# Side-chain replacements in a minibinder against BLOC-1 subunit 7

The target was biogenesis of lysosome-related organelles complex 1 (BLOC-1) subunit 7, from Mucorineae.

Target sequence: MTNKFNIEGMSPLEELEKLQELLNDLQTDRASVEIVFDSLKNAYSIHPEVGSDEADKEICRAYDDLMAQVRHLDRSLKRLDKTMKMTEQKVAQTKQLSPS

Starting minibinder: SYLEEIFEHRPNLDEEKVRRRIKKKEPKTADEVAEIITSVFLEGVDERISITDDMSDMVEAVESGEASSKEAKRRRREKREKKEAKREAEEES

Predicted complex (target, then binder):
Amino acid sequence: MTNKFNIEGMSPLEELEKLQELLNDLQTDRASVEIVFDSLKNAYSIHPEVGSDEADKEICRAYDDLMAQVRHLDRSLKRLDKTMKMTEQKVAQTKQLSPS
Amino acid sequence: SYLEEIFEHRPNLDEEKVRRRIKKKEPKTADEVAEIITSVFLEGVDERISITDDMSDMVEAVESGEASSKEAKRRRREKREKKEAKREAEEES
Repeated sequence: MTNKFNIEGMSPLEELEKLQELLNDLQTDRASVEIVFDSLKNAYSIHPEVGSDEADKEICRAYDDLMAQVRHLDRSLKRLDKTMKMTEQKVAQTKQLSPS
Repeated sequence: SYLEEIFEHRPNLDEEKVRRRIKKKEPKTADEVAEIITSVFLEGVDERISITDDMSDMVEAVESGEASSKEAKRRRREKREKKEAKREAEEES
């Protein structure tokens, strides 16, 4: 149930469209990191029953977890950008050979 | 509500999973709810990264298989060199 893509049957244009969807998804994830982190910080500040040192520890742990994912996101986004450029070249070559 | 406000700002957050975990864990404080939201978000990001990397792998494999015999030999040589350089870079960091 985990084979999410059957790329062998895709045209270069269909491939590029799918890559664009993935790019949009990951870019939204990256933008969401700050919103999720701010939400966590606000939650600790609203109910300060936890001591300031404990709250700082949990906020730092959450920051480290989120930043680890930012690094993974940036790596995947950079790789995806290279993949999209290769596919864009294939689309351009296909139009030159068969311009209809 | 607090959940609805966050859900409006977070399109890549699985709202159904968040609600399900809140019902199961019965958090008592806002920070416990926020931790559930953070956990669900991070799980989704990890899944979408995996999907994206799988797609990139498939595209790279097709490109490698489309190369001619001569080009395939050259690409194997370049790939070996890039792996070696990457390994050295990781050791230096």

All structures, and all verdicts on whether a change strengthened, weakened or preserved binding, came from computation rather than measurement.

## Step 1: F41I and M55W

With F41I and M55W applied to the starting binder, predicted binding fell sharply. Both positions lay in helix 3, where F41 had rested against the target's D29, S32, V33, V36 and L66, and M55 against its F5, I7, K18, L19 and L22. The variant could not be placed reliably, so its contacts were unknown. Isoleucine may have underfilled the first site, or tryptophan crowded the second, but neither was tried alone. The start remained the best design so far.

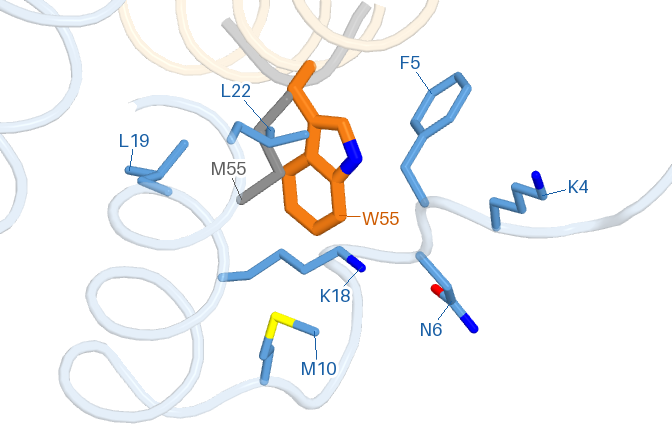
M55W is shown with target F5, K18, L19 and L22, the old side chain in gray, the new one in orange and the target's residues in blue. Each close-up shows one of several predicted models, with close polar atoms joined by dashes; the text counts only contacts that most of the models share.

## Step 2: D53W

The D53W mutant was expected to bind less avidly than the starting design. In helix 3, aspartate had formed a hydrogen bond to target S76 and a salt bridge to target R79. Tryptophan kept the hydrogen bond and lay against the arginine, but could not pair with its charge. Contacts also shifted elsewhere, with binder F41 losing target L66. The lost charge, the added bulk or both may have been responsible, and the replacement was dropped.

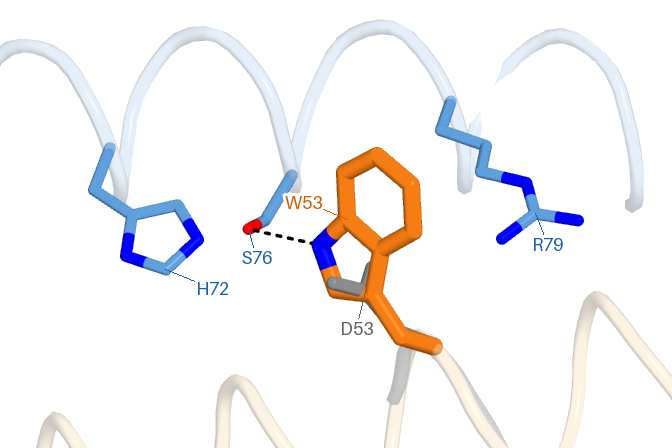
D53W is shown with target H72, S76 and R79.

## Step 3: D31L and E35L

With D31L and E35L, the binder's modelled grip was tighter than before. Both acidic residues, early in helix 3, had contacted target Y44, and E35 had sat close to the like charge of target E58. Now L31 met the target's H47 and A55, and L35 lay against its E58. Binder T38 and L42 gained contacts too. Exchanging charge repulsion for nonpolar packing plausibly helped, though each leucine's share was unknown. Both were carried forward.

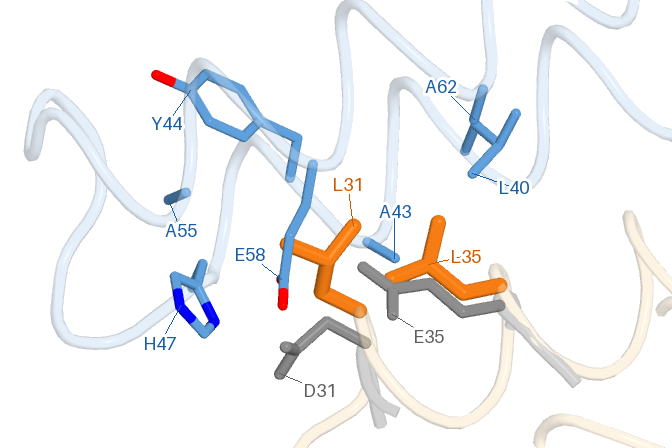
D31L and E35L appear among target Y44, H47, A55 and E58.

## Step 4: I51H and D54R

I51H with D54R was predicted to leave the binder about as able to bind as before. Midway along helix 3, I51 had touched target F5, whereas histidine touched target L22. Position 54 had no lasting target contact with either charge. Trading one partner for another apparently offered little, and neither replacement was kept.

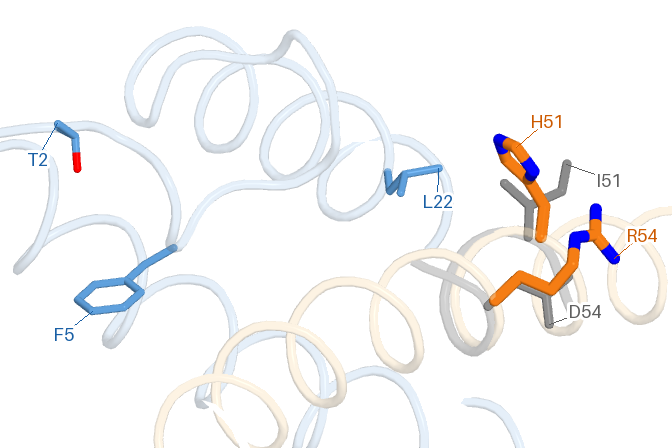
I51H and D54R are drawn with target T2, F5 and L22.

## Step 5: I49L

When I49L was applied, computed binding stayed flat. Leucine preserved this helix 3 position's contacts with target H72 and L73 and also reached target L26. Elsewhere, binder D53 gained a hydrogen bond while binder L42 lost its backbone bond to target Q69. The site seemed to accept either nonpolar shape, and I49 stayed.

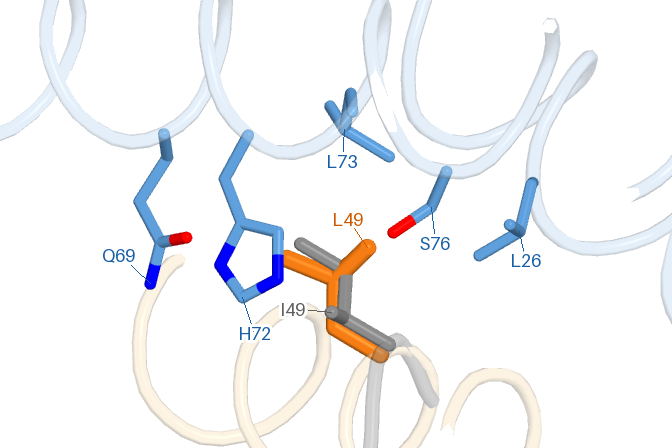
I49L is shown with target L26, H72 and L73.

## Step 6: L42F

The L42F mutant was expected to bind much as the best design so far did. In helix 3, leucine had touched the target's D65, L66 and Q69; phenylalanine exchanged D65 for V33. Meanwhile, the binder's helix 1 lost contacts with target I35 and S39, which may have offset any benefit from the larger ring. L42 was retained.

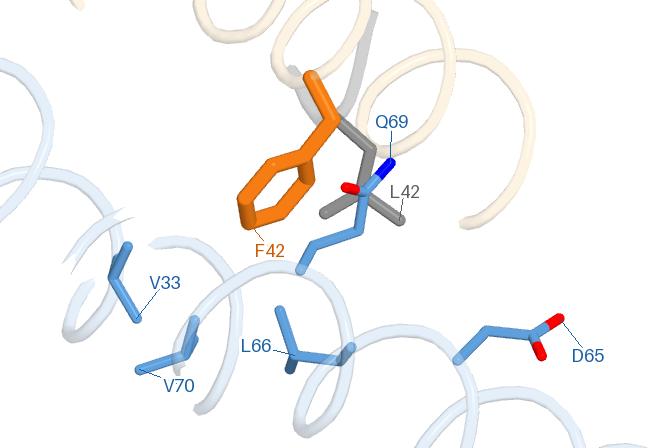
L42F appears with target V33, D65, L66 and Q69.

## Step 7: A34I and D57E

The predicted grip with A34I and D57E was no tighter or looser than before. Both sat in helix 3. Alanine had touched only target L40, while isoleucine also reached target S39 and A43. Glutamate, despite keeping the negative charge, merely grazed target R79, with which D57 had formed a salt bridge. Helix 1 again lost contacts, while the following loop gained some. These effects may have cancelled, and the pair was set aside.

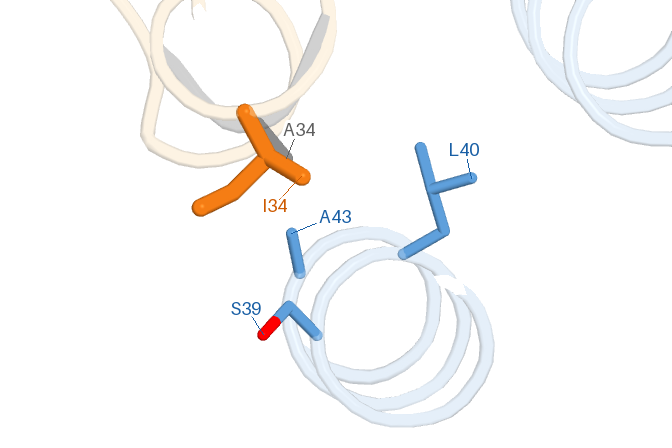
A34I is drawn with target S39, L40 and A43.

## Step 8: E63M

E63M was computed to leave the binder just as capable of binding. Late in helix 3, glutamate had only brushed target M86 and K90, and methionine settled against both. Closer contact brought no evident advantage, perhaps because it lay at the edge of the interface. E63 stayed.

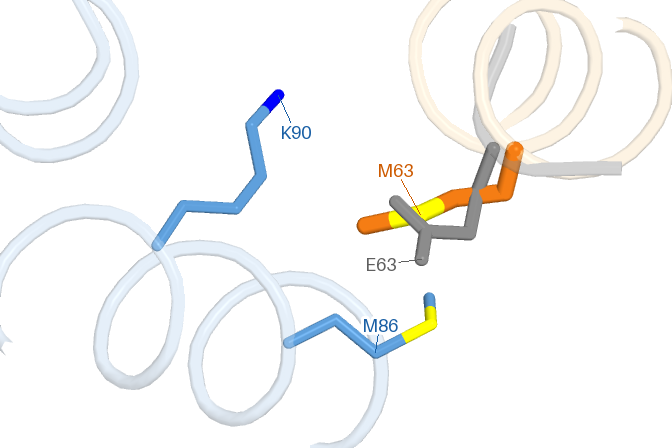
E63M is shown beside target M86 and K90.

## Step 9: V59R

With V59R applied, predicted binding held level. Valine in helix 3 had touched target E15 and T83. Arginine formed a salt bridge with that glutamate and lay along target T83 and M86, but it also approached the positive charge of target K90. Attraction and repulsion may have balanced, and the replacement was not kept.

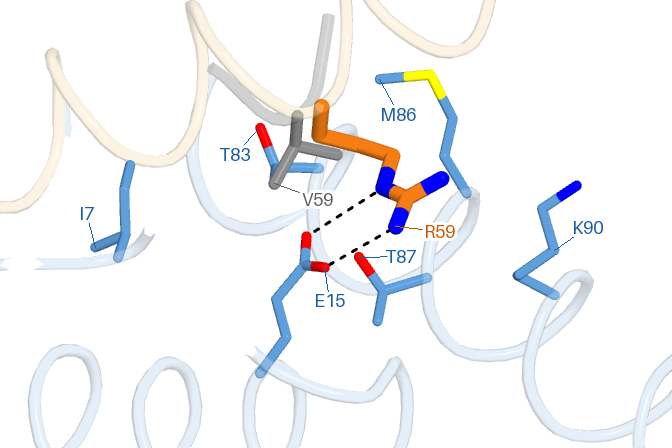
V59R appears with target E15, T83, M86 and K90.

## Step 10: D53G and D57N

The mutant carrying D53G and D57N was expected to bind about as avidly as the best design so far. Both helix 3 aspartates gave up their salt bridges to target R79: glycine hardly reached it, while asparagine formed a hydrogen bond instead. These bridges therefore seemed dispensable here. That pointed to bulk as the likelier problem with D53W, although the surrounding sequence differed. Both aspartates were retained.

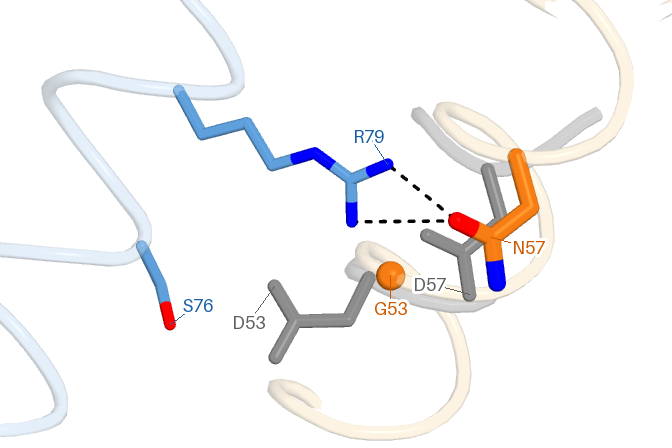
D53G and D57N are drawn with target S76 and R79.

## Step 11: M55H

The M55H variant's modelled hold on the target was essentially unchanged. Methionine in helix 3 had touched the target's I7, E15, K18, L19 and L22, while histidine kept only K18 and L22. The contacts did not explain why this loss cost so little. M55 stayed.

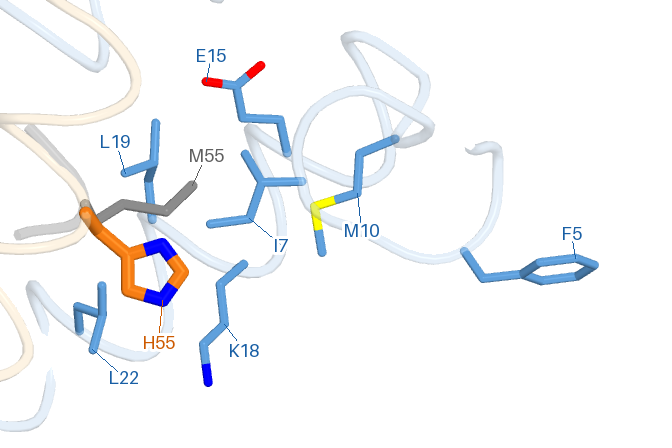
M55H is shown among target I7, E15, K18, L19 and L22.

## Step 12: R76F

R76F was predicted to leave the binder better able to bind the target. Arginine, in helix 4, had made no persistent target contact. Phenylalanine nestled against F5 and I7 near the target's N terminus, and binder I51 gained contacts with target N3 and L22. The ring probably helped by covering nonpolar surface for which a charged side chain was poorly suited. R76F joined D31L and E35L in the best design so far.

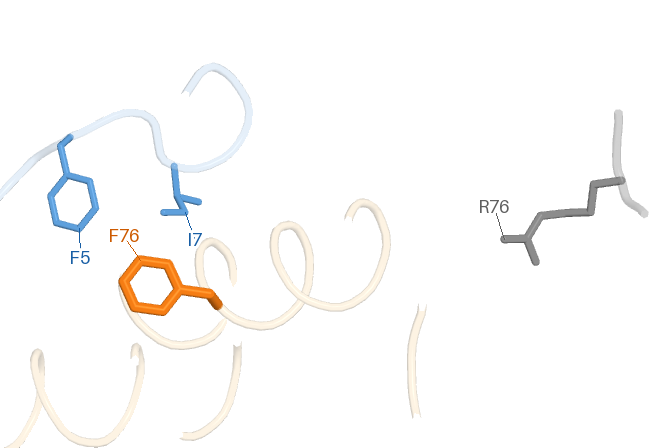
R76F appears with target F5 and I7, with the old binder superimposed on the new pose.

## Step 13: S56N

When S56N was introduced, computed binding barely moved. Serine in helix 3 already touched target R79 and formed a hydrogen bond to target T83. Asparagine did the same and added packing against target L80 and T83, while other contacts came and went. The smaller polar residue apparently sufficed, and S56 was kept.

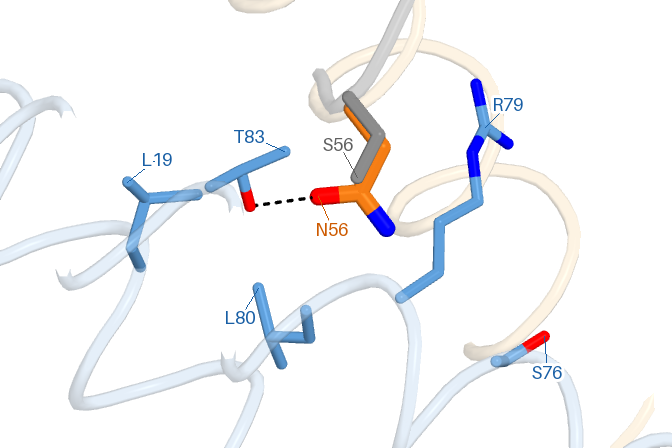
S56N is drawn with target R79, L80 and T83.

## Step 14: R10L

The R10L mutant was expected to bind more avidly than the best design so far. In the loop after helix 1, arginine had only skimmed target S32 and I35. Leucine fitted against both and against target V36, and its binder neighbour P11 met target T28. A compact nonpolar side chain likely suited the target's isoleucine and valine better than a long, charged one. R10L was carried forward.

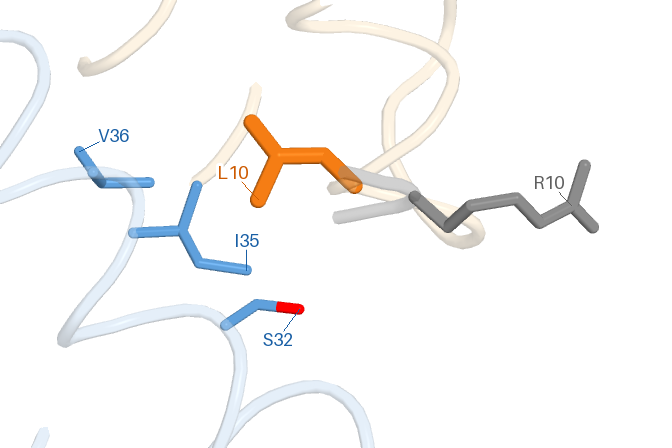
R10L is shown with target S32, I35 and V36.

## Step 15: A30E and I51E

With A30E and I51E, both in helix 3, the predicted grip was neither firmer nor weaker. E30 touched target A43 and I46, as alanine had. E51 kept target L22, gave up target N3 and formed a salt bridge to target K18, which in turn lost contact with binder M55. Charges must shed water to pair, which may explain why the bridge brought no net gain. Neither replacement was adopted.

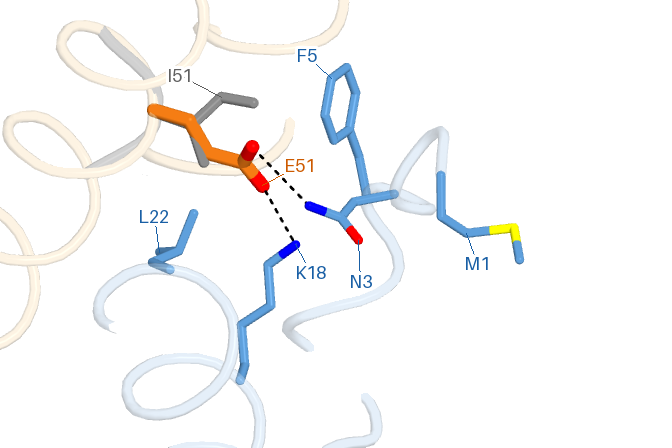
I51E appears with target N3, K18 and L22.

## Step 16: T38M

T38M was computed to leave binding ability about where it was. Threonine in helix 3 had met the target's V36, L40 and L66, whereas methionine met its V36 and A62. Binder F41 also lost target L66. The longer side chain seemed to redistribute packing without improving it, so T38 stayed.

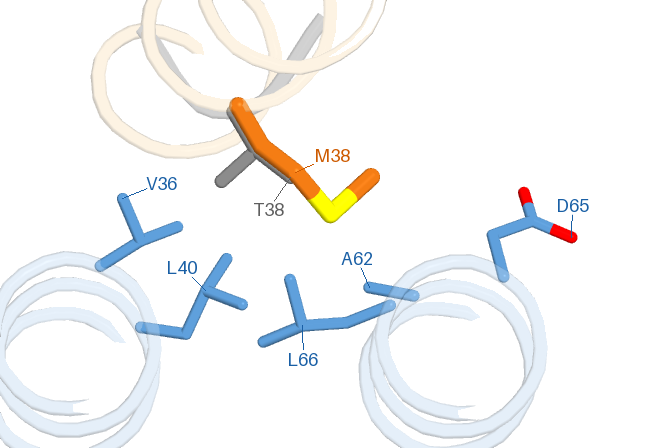
T38M is drawn with target V36, L40, A62 and L66.

## Step 17: A34N

With A34N applied, modelled binding remained flat. Asparagine kept this helix 3 position's contact with target L40, reached target A43 and formed a hydrogen bond to target S39. Binder L35, however, lost its own contact with target L40, possibly offsetting the gain. A34 was retained.

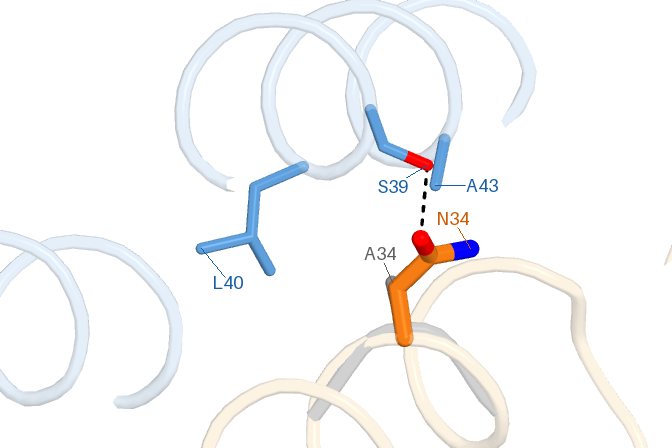
A34N is shown with target S39, L40 and A43.

## Step 18: L35H and S56D

The mutant with L35H and S56D was expected to bind on a par with the best design so far. In helix 3, histidine gave up leucine's contact with target L40, but formed a hydrogen bond to target E58 and touched target A62. Aspartate kept serine's hydrogen bond to target T83 and added a salt bridge to target R79, while binder D53 lost its bond to target S76. These trades may have evened out, and neither replacement was kept.

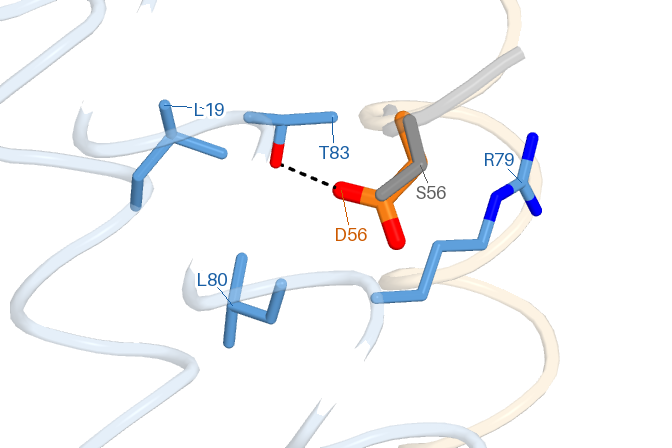
S56D appears with target R79, L80 and T83.

## The best design and what the target wants

The best design overall carried R10L, D31L, E35L and R76F, and was predicted to bind far better than the start.

Final sequence: SYLEEIFEHLPNLDEEKVRRRIKKKEPKTALEVALIITSVFLEGVDERISITDDMSDMVEAVESGEASSKEAKRRFREKREKKEAKREAEEES

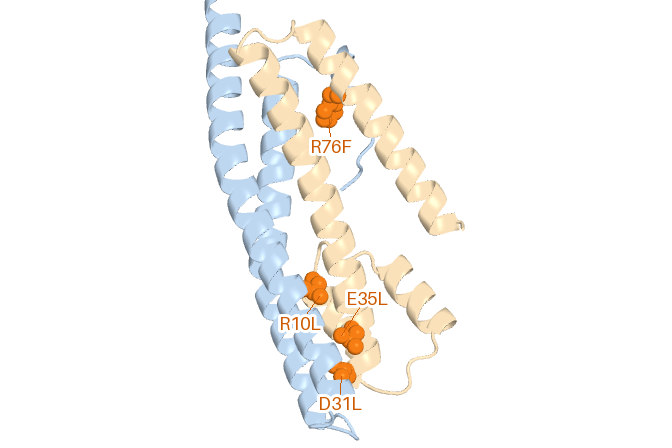
The whole final complex is shown with the target in pale blue, the binder in pale orange and the side chains that differ from the start as orange spheres.

The predictions favored a largely nonpolar face along binder helix 3, where T38, F41, L42, V45, I49, T52 and M55 lay against the target's helices. Gains came from extending that face with hydrophobic side chains in place of charged ones: leucine at 10 against target I35 and V36, phenylalanine at 76 against target F5 and I7, and leucines at 31 and 35, introduced together, near target H47, A55 and E58. Histidine was also tolerated at 35 alongside S56D, suggesting that avoiding a negative charge there may matter more than having leucine itself.

Around target S76, R79 and T83, the models accommodated small or polar residues at binder positions 53, 56 and 57, and the salt bridges from 53 and 57 appeared optional. Variants with new salt bridges from 51, 56 or 59, or larger side chains at 34, 38 or 42, brought no predicted gain. The changes to avoid were tryptophan at 53 and the combination of isoleucine at 41 with tryptophan at 55. Overall, the predictions favored preserving the central packing and covering the nonpolar target surface beside it.